Client: The target is an Immunity protein 35 domain-containing protein from Actinomycetes: MSESNIWAPEPDEYALLRDEIDRAPRLFALCELDRDETDWEVTEGRVFAWGLAFPDRAQLVSTDGRDRGTFQSADRAAEIFARTAEVRLVYPSERP

The starting design is a 90-residue minibinder: MTLREKLEEMLSLARDIVNDANLEKDPEEEEHPSMHSPILDAMESVILEAEEEGLGDVEEALEEIKKTFRTDPQLAFSQVVEVLEEILNN

This is the structural model for those sequences.
């Protein structure tokens, strides 16, 4: 018997849930970069928010969990934050 | 870039947030940096320039909105839109 998850569904229960689980939103990170003003090299980077990309929206939470945001998409969130910072959008599950 | 051009860029950003986002902040955490801090820093830069150019009414309006940003950032950007539309129409 598995001891890792007492909340896990039985196999026949999971069959009822499978289609929704298979359409899970994509996890992404928004990262901010800092650069040296003279040689333009990246000097620092940090993740400032984590998000779930649903088909019709993206939902973000700050790394400390205190701030939240809902956007039309992960790309739109990155675009808006990029207006005041150097931003990168990363999907950890899809890294090369 | 002129102060007017910076105000127009801030208005455009605020409109994007009002139309395409919904931002929330924990109101109990006044001292903790927000993930929205780069946007607030941009507003601080505009406030400083307005003060340096002797535009105290613009500076005062944005300082008041900054207080709202710390507890209700979505409302703050709605206020930015309202205030800057009025200022830039003059």
């Amino acid at each position: 018997m598995s001891e890792s998850n007492i909340w896990a569904p039985e196999p026949d229960e999971y069959a009822l849930l499978r289609d929704e689980i298979d359409r899970a939103p994509r996890l992404f990170a928004l990262c901010e970069l800092d650069r040296d003003e003279t040689d333009w090299e990246v000097t620092e980077g940090r993740v400032f928010a984590w998000g779930l990309a649903f088909p019709d929206r993206a939902q973000l939470v700050s790394t400390d969990g205190r701030d939240r945001g809902t956007f039309q998409s992960a790309d739109r969130a990155a675009e808006i934050f990029a207006r005041t910072a150097e931003v990168r959008l990363v999907y950890p599950s899809e890294r090369p | 870039m002129t102060l007017r051009e910076k105000l127009e860029e801030m208005l455009s950003l605020a409109r994007d947030i009002v139309n395409d986002a919904n931002l929330e902040k924990d109101p109990e955490e006044e001292e903790h940096p927000s993930m929205h801090s780069p946007i607030l820093d941009a507003m601080e830069s505009v406030i400083l320039e307005a003060e340096e150019e002797g535009l105290g009414d613009v500076e005062e309006a944005l300082e008041e909105i900054k207080k709202t940003f710390r507890t209700d950032p979505q409302l703050a950007f709605s206020q930015v839109v309202e205030v800057l539309e009025e200022i830039l129409n003059n």

Where do they meet?

Consultant: The binder's first helix lies against target Arg76, Ile80 and Arg83, and its strand pairs with the target backbone around Arg68 and Thr70. The following loop and second helix cover target Arg66, Asp67 and a largely nonpolar patch around Phe81. All structures and outcomes here are computed, with no experiment to confirm them. Each trial changes the reference, meaning the best binder so far.

Client: Pro38, in the second helix, rests on target Thr84, while Pro73, in the fourth, has no lasting contact. Is Pro38→Phe/Pro73→Val neutral for binding?

Consultant: No, it's predicted to be detrimental. Phe38 reaches target Glu32, Phe48 and Ala85, but binder Ile39 loses target Thr84. The ring may displace the helix, though either change could be responsible.

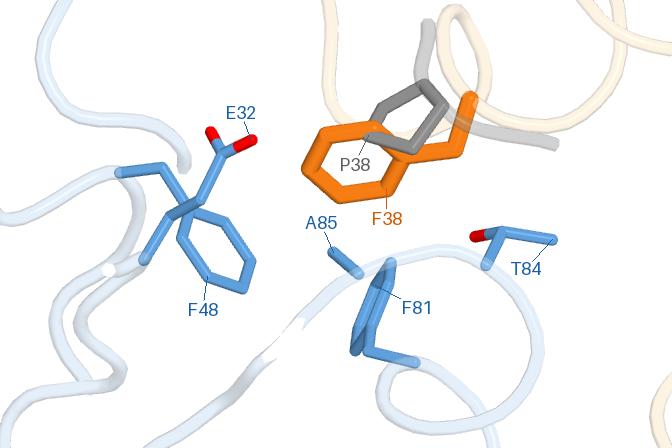
Pro38→Phe, with the old side chain gray, the new one orange, and target residues including Glu32, Phe48 and Thr84 blue. These views use one predicted model apiece and draw its polar contacts as dashes; a bond that most other predictions lack is treated as absent in the text.

Client: Loop residue Met35 nestles among target Leu60, Ser62, Asp67, Arg68 and Phe81. Does Met35→Ile tighten or loosen the modelled complex?

Consultant: It loosens it. Ile35 no longer touches target Leu60 or Arg68, probably because a shorter, branched side chain lacks methionine's reach.

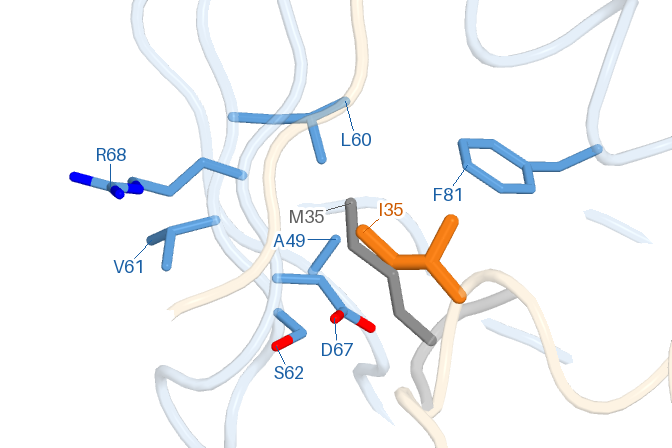
Met35→Ile among target Leu60, Ser62, Asp67, Arg68 and Phe81.

Client: Asp26, just past the strand, lies against target Arg66, and their backbones share a hydrogen bond. Verdict on Asp26→Leu?

Consultant: Strongly detrimental in the prediction, with no reliable binding arrangement. A nonpolar side chain may suit this arginine-rich edge poorly.

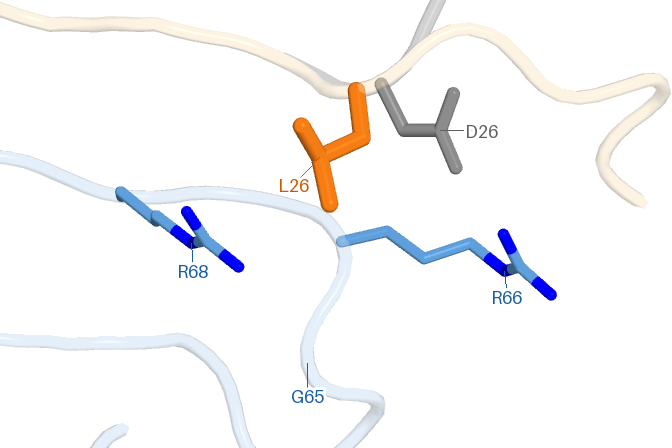
Asp26→Leu beside target Gly65, Arg66 and Arg68.

Client: In the strand, Ala21 touches target Phe71 and Glu24 pairs with the backbone of target Arg68. Does Ala21→Leu/Glu24→Asp favour binding or disfavour it?

Consultant: It heavily disfavours predicted binding, and the binder's placement becomes uncertain. Leucine might crowd the ring, or aspartate might weaken the strand.

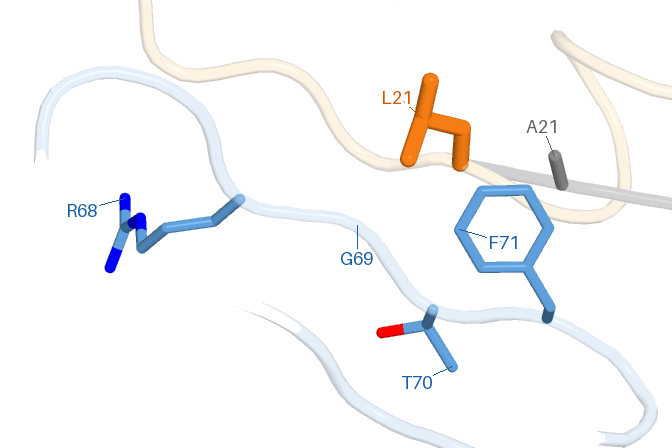
Ala21→Leu near target Thr70 and Phe71.

Client: Glu82, in the fourth helix, makes no consistent target contact. Would Glu82→Asp disrupt binding?

Consultant: No, it greatly enhances predicted binding, and this becomes the reference. Asp82 makes no consistent contact either, and binder Pro38 leaves target Thr84, so the contacts don't explain the gain.

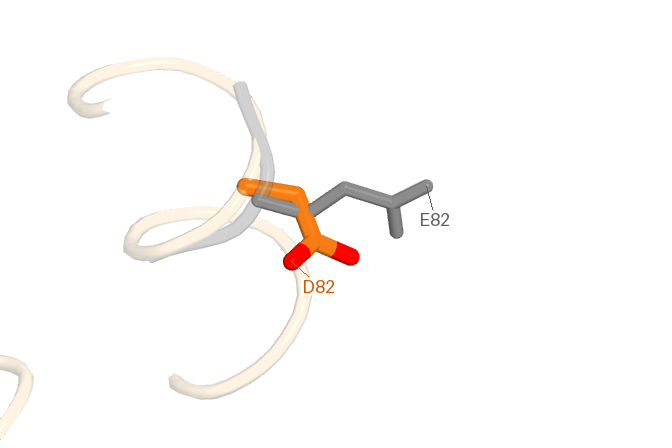
Glu82→Asp, with no target residue close enough to show.

Client: Leu13, in the first helix, leans on target Arg83, and loop residue Glu29 forms a salt bridge with target Arg66. Does Leu13→Phe/Glu29→Leu enhance binding?

Consultant: No, modelled binding falls sharply, leaving no dependable pose. Added bulk, lost charge or both could be the cause.

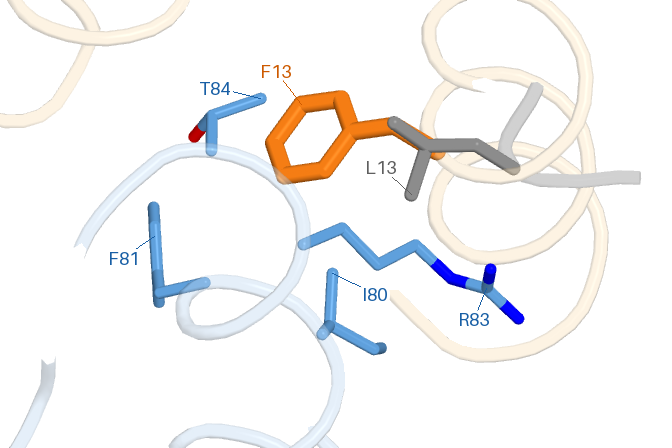
Leu13→Phe near target Ile80, Phe81, Arg83 and Thr84.

Client: With Asp82 in place, Met35 still fills its patch and hydrogen-bonds through its backbone to target Asp67. Is Met35→Ile neutral here?

Consultant: No, it's predicted to be very detrimental. Ile35 picks up target Phe48 but loses Leu60, Arg68 and that hydrogen bond, again suggesting a poorer fit.

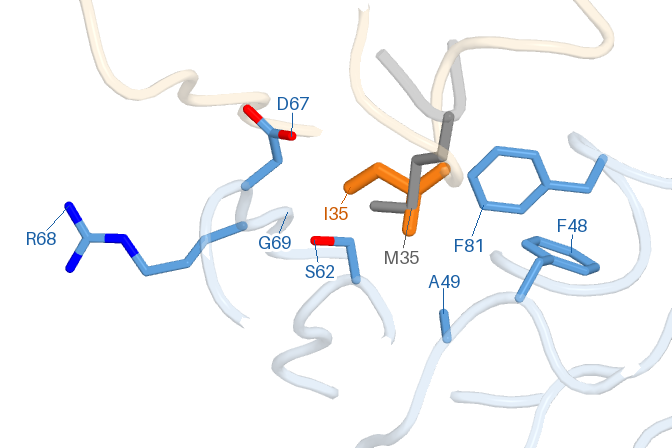
Met35→Ile among target Phe48, Ser62, Asp67 and Phe81.

Client: Loop residue Pro33 grazes target Asp67. In the model, does Pro33→Glu tighten or loosen the complex?

Consultant: It loosens it. Glu33 only brushes target Asp64. Binder Pro38 regains target Thr84, while binder Ile39 loses target Phe81. Proline's rigidity may help position the neighbouring helix.

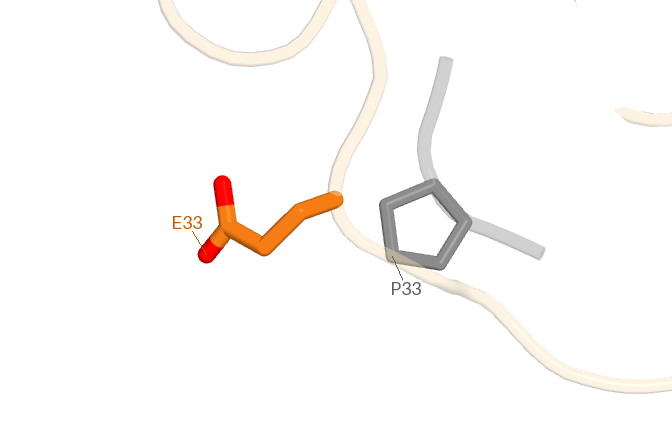
Pro33→Glu, with no target residue near enough to draw.

Client: In the loop, Glu28 has no regular partner, while Met35 spans target Leu60 and Phe81. Verdict on Glu28→Asn/Met35→Ile?

Consultant: Very detrimental, as computed. Asn28 finds no partner, Ile35 again misses target Leu60 and Arg68, and binder Glu24 loses its salt bridge to that arginine. Isoleucine alone does similar harm to this reference, so it could account for the result.

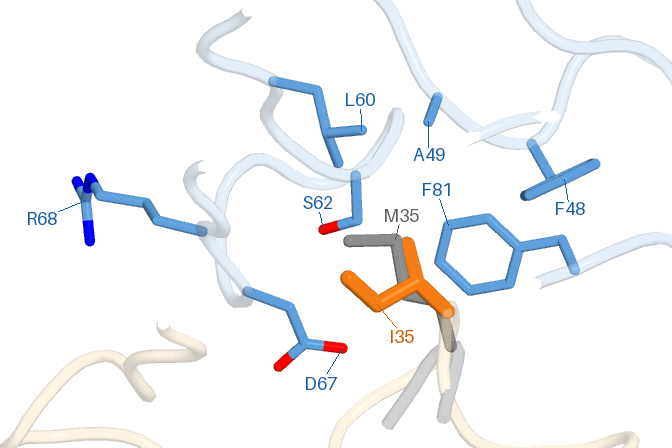
Met35→Ile surrounded by target Leu60, Asp67, Arg68 and Phe81.

Client: Strand residue Lys25 skims target Arg66, Asp67 and Arg68, and Glu29 pairs with the charge of target Arg66. Does Lys25→Arg/Glu29→Asp favour binding or disfavour it?

Consultant: Disfavours it, in the prediction. Arg25 gains a salt bridge to target Asp67, but Asp29 loses target Arg66, and binder Asp26 stops packing against it. Aspartate may be too short to replace Glu29, though the changes aren't separated.

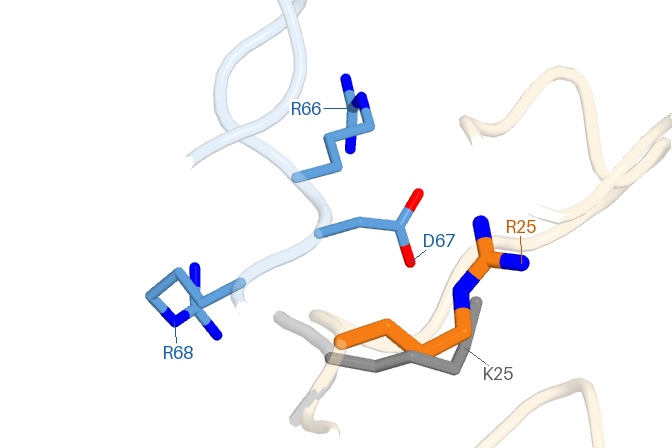
Lys25→Arg beside target Arg66, Asp67 and Arg68.

Client: Asp16, in the first helix, forms salt bridges with target Arg76 and Arg83. Would Asp16→Gln disrupt binding?

Consultant: Yes, predicted binding is severely disrupted, and no trustworthy pose emerges. A neutral amide presumably cannot replace the negative charge between the arginines.

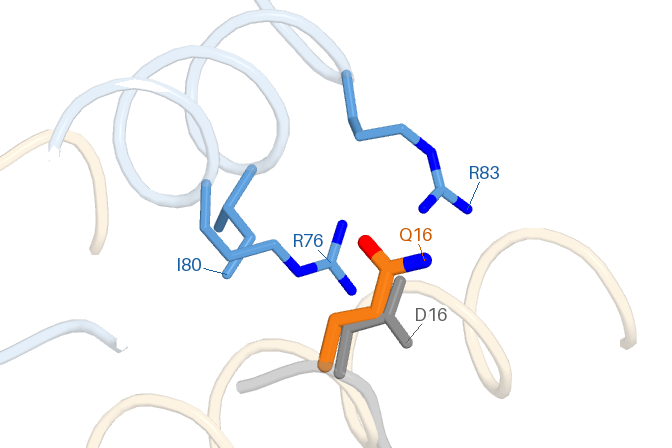
Asp16→Gln laid onto the earlier design's pose, with target Arg76, Ile80 and Arg83.

Client: Asp16 holds those arginines, and Glu24 bridges to target Arg68. Does Asp16→Val/Glu24→Val enhance binding?

Consultant: No, it greatly reduces expected binding. Val24 keeps the backbone pairing, and binder Val16, Leu13 and Ile39 touch target Ile80. That packing apparently cannot repay the lost salt bridges, though each change's share is unknown.

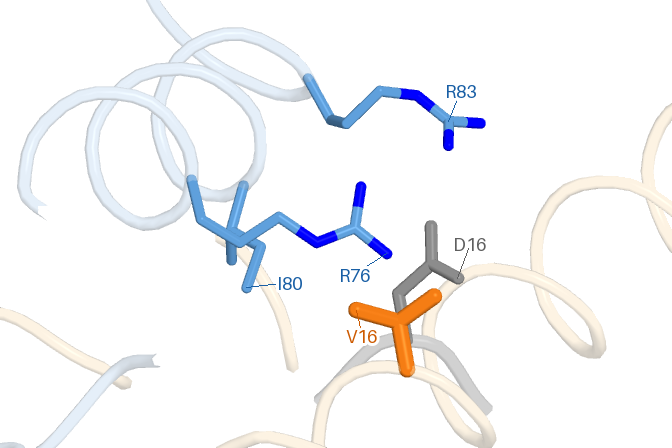
Asp16→Val facing target Arg76, Ile80 and Arg83.

Client: Glu9, in the first helix, hydrogen-bonds through its backbone to target Arg83. Is Glu9→Pro a neutral change?

Consultant: No, it's highly detrimental in the model, which cannot place the binder with confidence. Proline lacks a backbone amide hydrogen and probably distorts the helix.

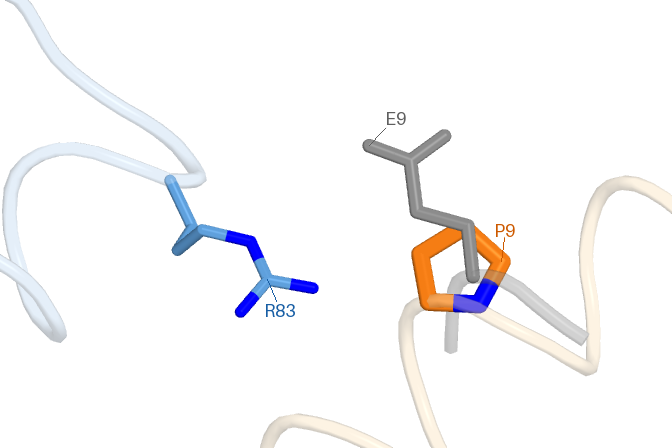
Glu9→Pro laid onto the earlier design's pose, near target Arg83.

Client: Strand residue Asn22 pairs backbone to backbone with target Thr70. Does Asn22→Thr tighten or loosen the computed complex?

Consultant: It loosens it. Yet the pairing survives, binder Lys25 bridges to target Asp67, and binder Pro38 meets target Thr84 and Ala85. The contacts offer no clear reason.

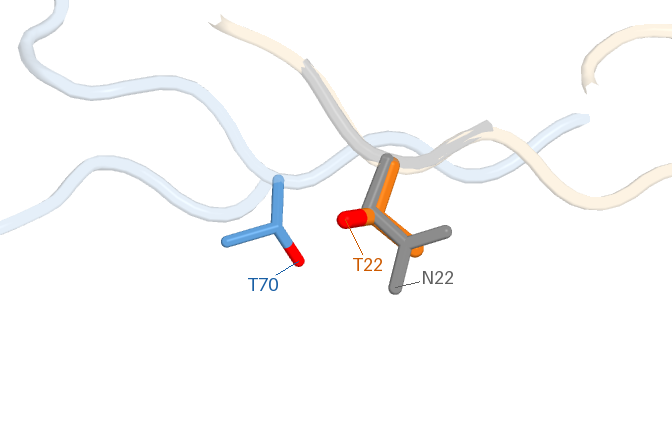
Asn22→Thr opposite target Thr70.

Client: Loop residue His32 sits against target Arg66. Verdict on His32→Gln?

Consultant: Strongly detrimental, by prediction. Gln32 holds no stable contact, although binder Pro38 gains target Thr84 and Ala85. Histidine's flat ring likely supports the arginine better than a flexible amide.

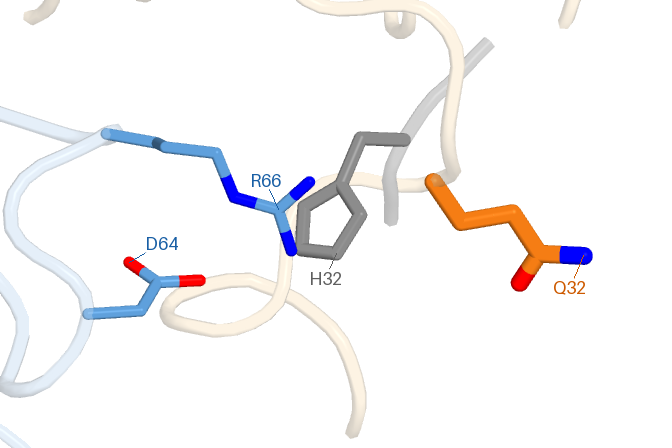
His32→Gln near target Asp64 and Arg66.

Client: Lys25 has only glancing contact with target Arg66, Asp67 and Arg68. Does Lys25→Tyr favour binding or disfavour it?

Consultant: It strongly disfavours modelled binding. Tyr25 rests on target Asp67, but binder Met35 loses target Leu60. The ring may nudge the loop out of place.

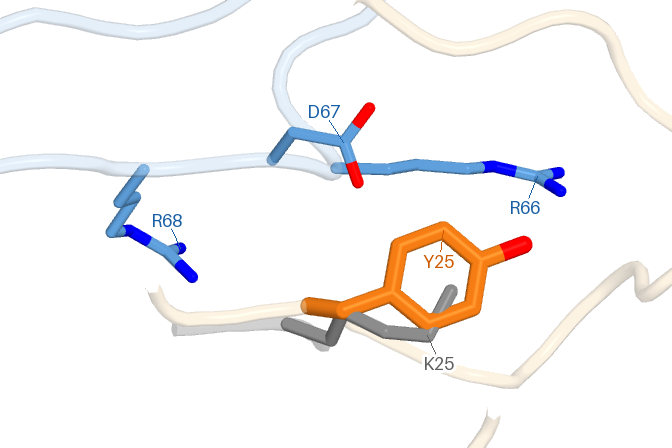
Lys25→Tyr alongside target Arg66, Asp67 and Arg68.

Client: In the second helix, His36 hardly reaches target Arg68 and Phe81, while Ile39 touches that phenylalanine. Would His36→Tyr/Ile39→Met disrupt binding?

Consultant: No, it enhances predicted binding and becomes the reference. Tyr36 lies against target Asp67 and Phe81 and hydrogen-bonds to the backbone of target Arg68. Met39 spans target Ile80, Phe81 and Thr84, although binder Ile17 loses target Ile80. Fuller coverage of the patch probably helps, but neither change can be credited alone.

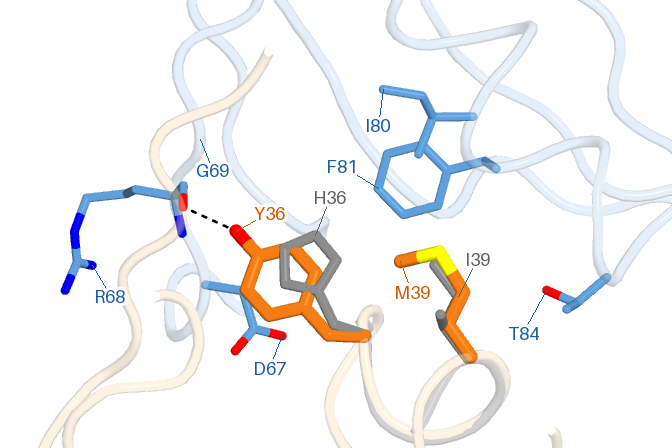
His36→Tyr/Ile39→Met with target Asp67, Arg68, Ile80, Phe81 and Thr84.

Client: Which design is best overall?

Consultant: The one carrying Glu82→Asp/His36→Tyr/Ile39→Met, which has a confidently modelled interface and is predicted to bind far better than the start: MTLREKLEEMLSLARDIVNDANLEKDPEEEEHPSMYSPMLDAMESVILEAEEEGLGDVEEALEEIKKTFRTDPQLAFSQVVDVLEEILNN

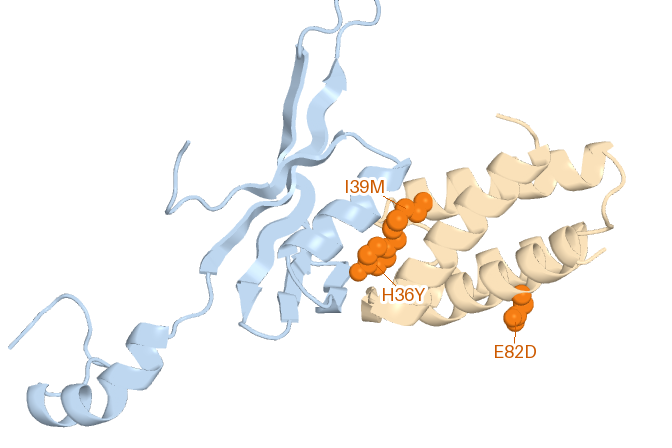
The final complex, with the target pale blue, the binder pale orange and side chains that differ from the start as orange spheres.

Client: So what does this target want from a binder?

Consultant: The predictions favour acidic side chains facing its arginines: binder Asp16 between target Arg76 and Arg83, Asp26 near target Arg66 and Arg68, and probably Glu24 and Glu29, which change only in combinations. They also favour a paired strand, with Asn22 and Lys25 retained, and a loop with His32's ring on target Arg66, followed by rigid Pro33.

Around target Phe81, they favour long, flexible Met35, joined by aromatic Tyr36 and Met39 as a pair. Binder Asp82 is preferred too, for no visible reason. They argue against removing those negative charges, putting proline in the first helix, adding bulk along the strand, or shortening Met35 to isoleucine.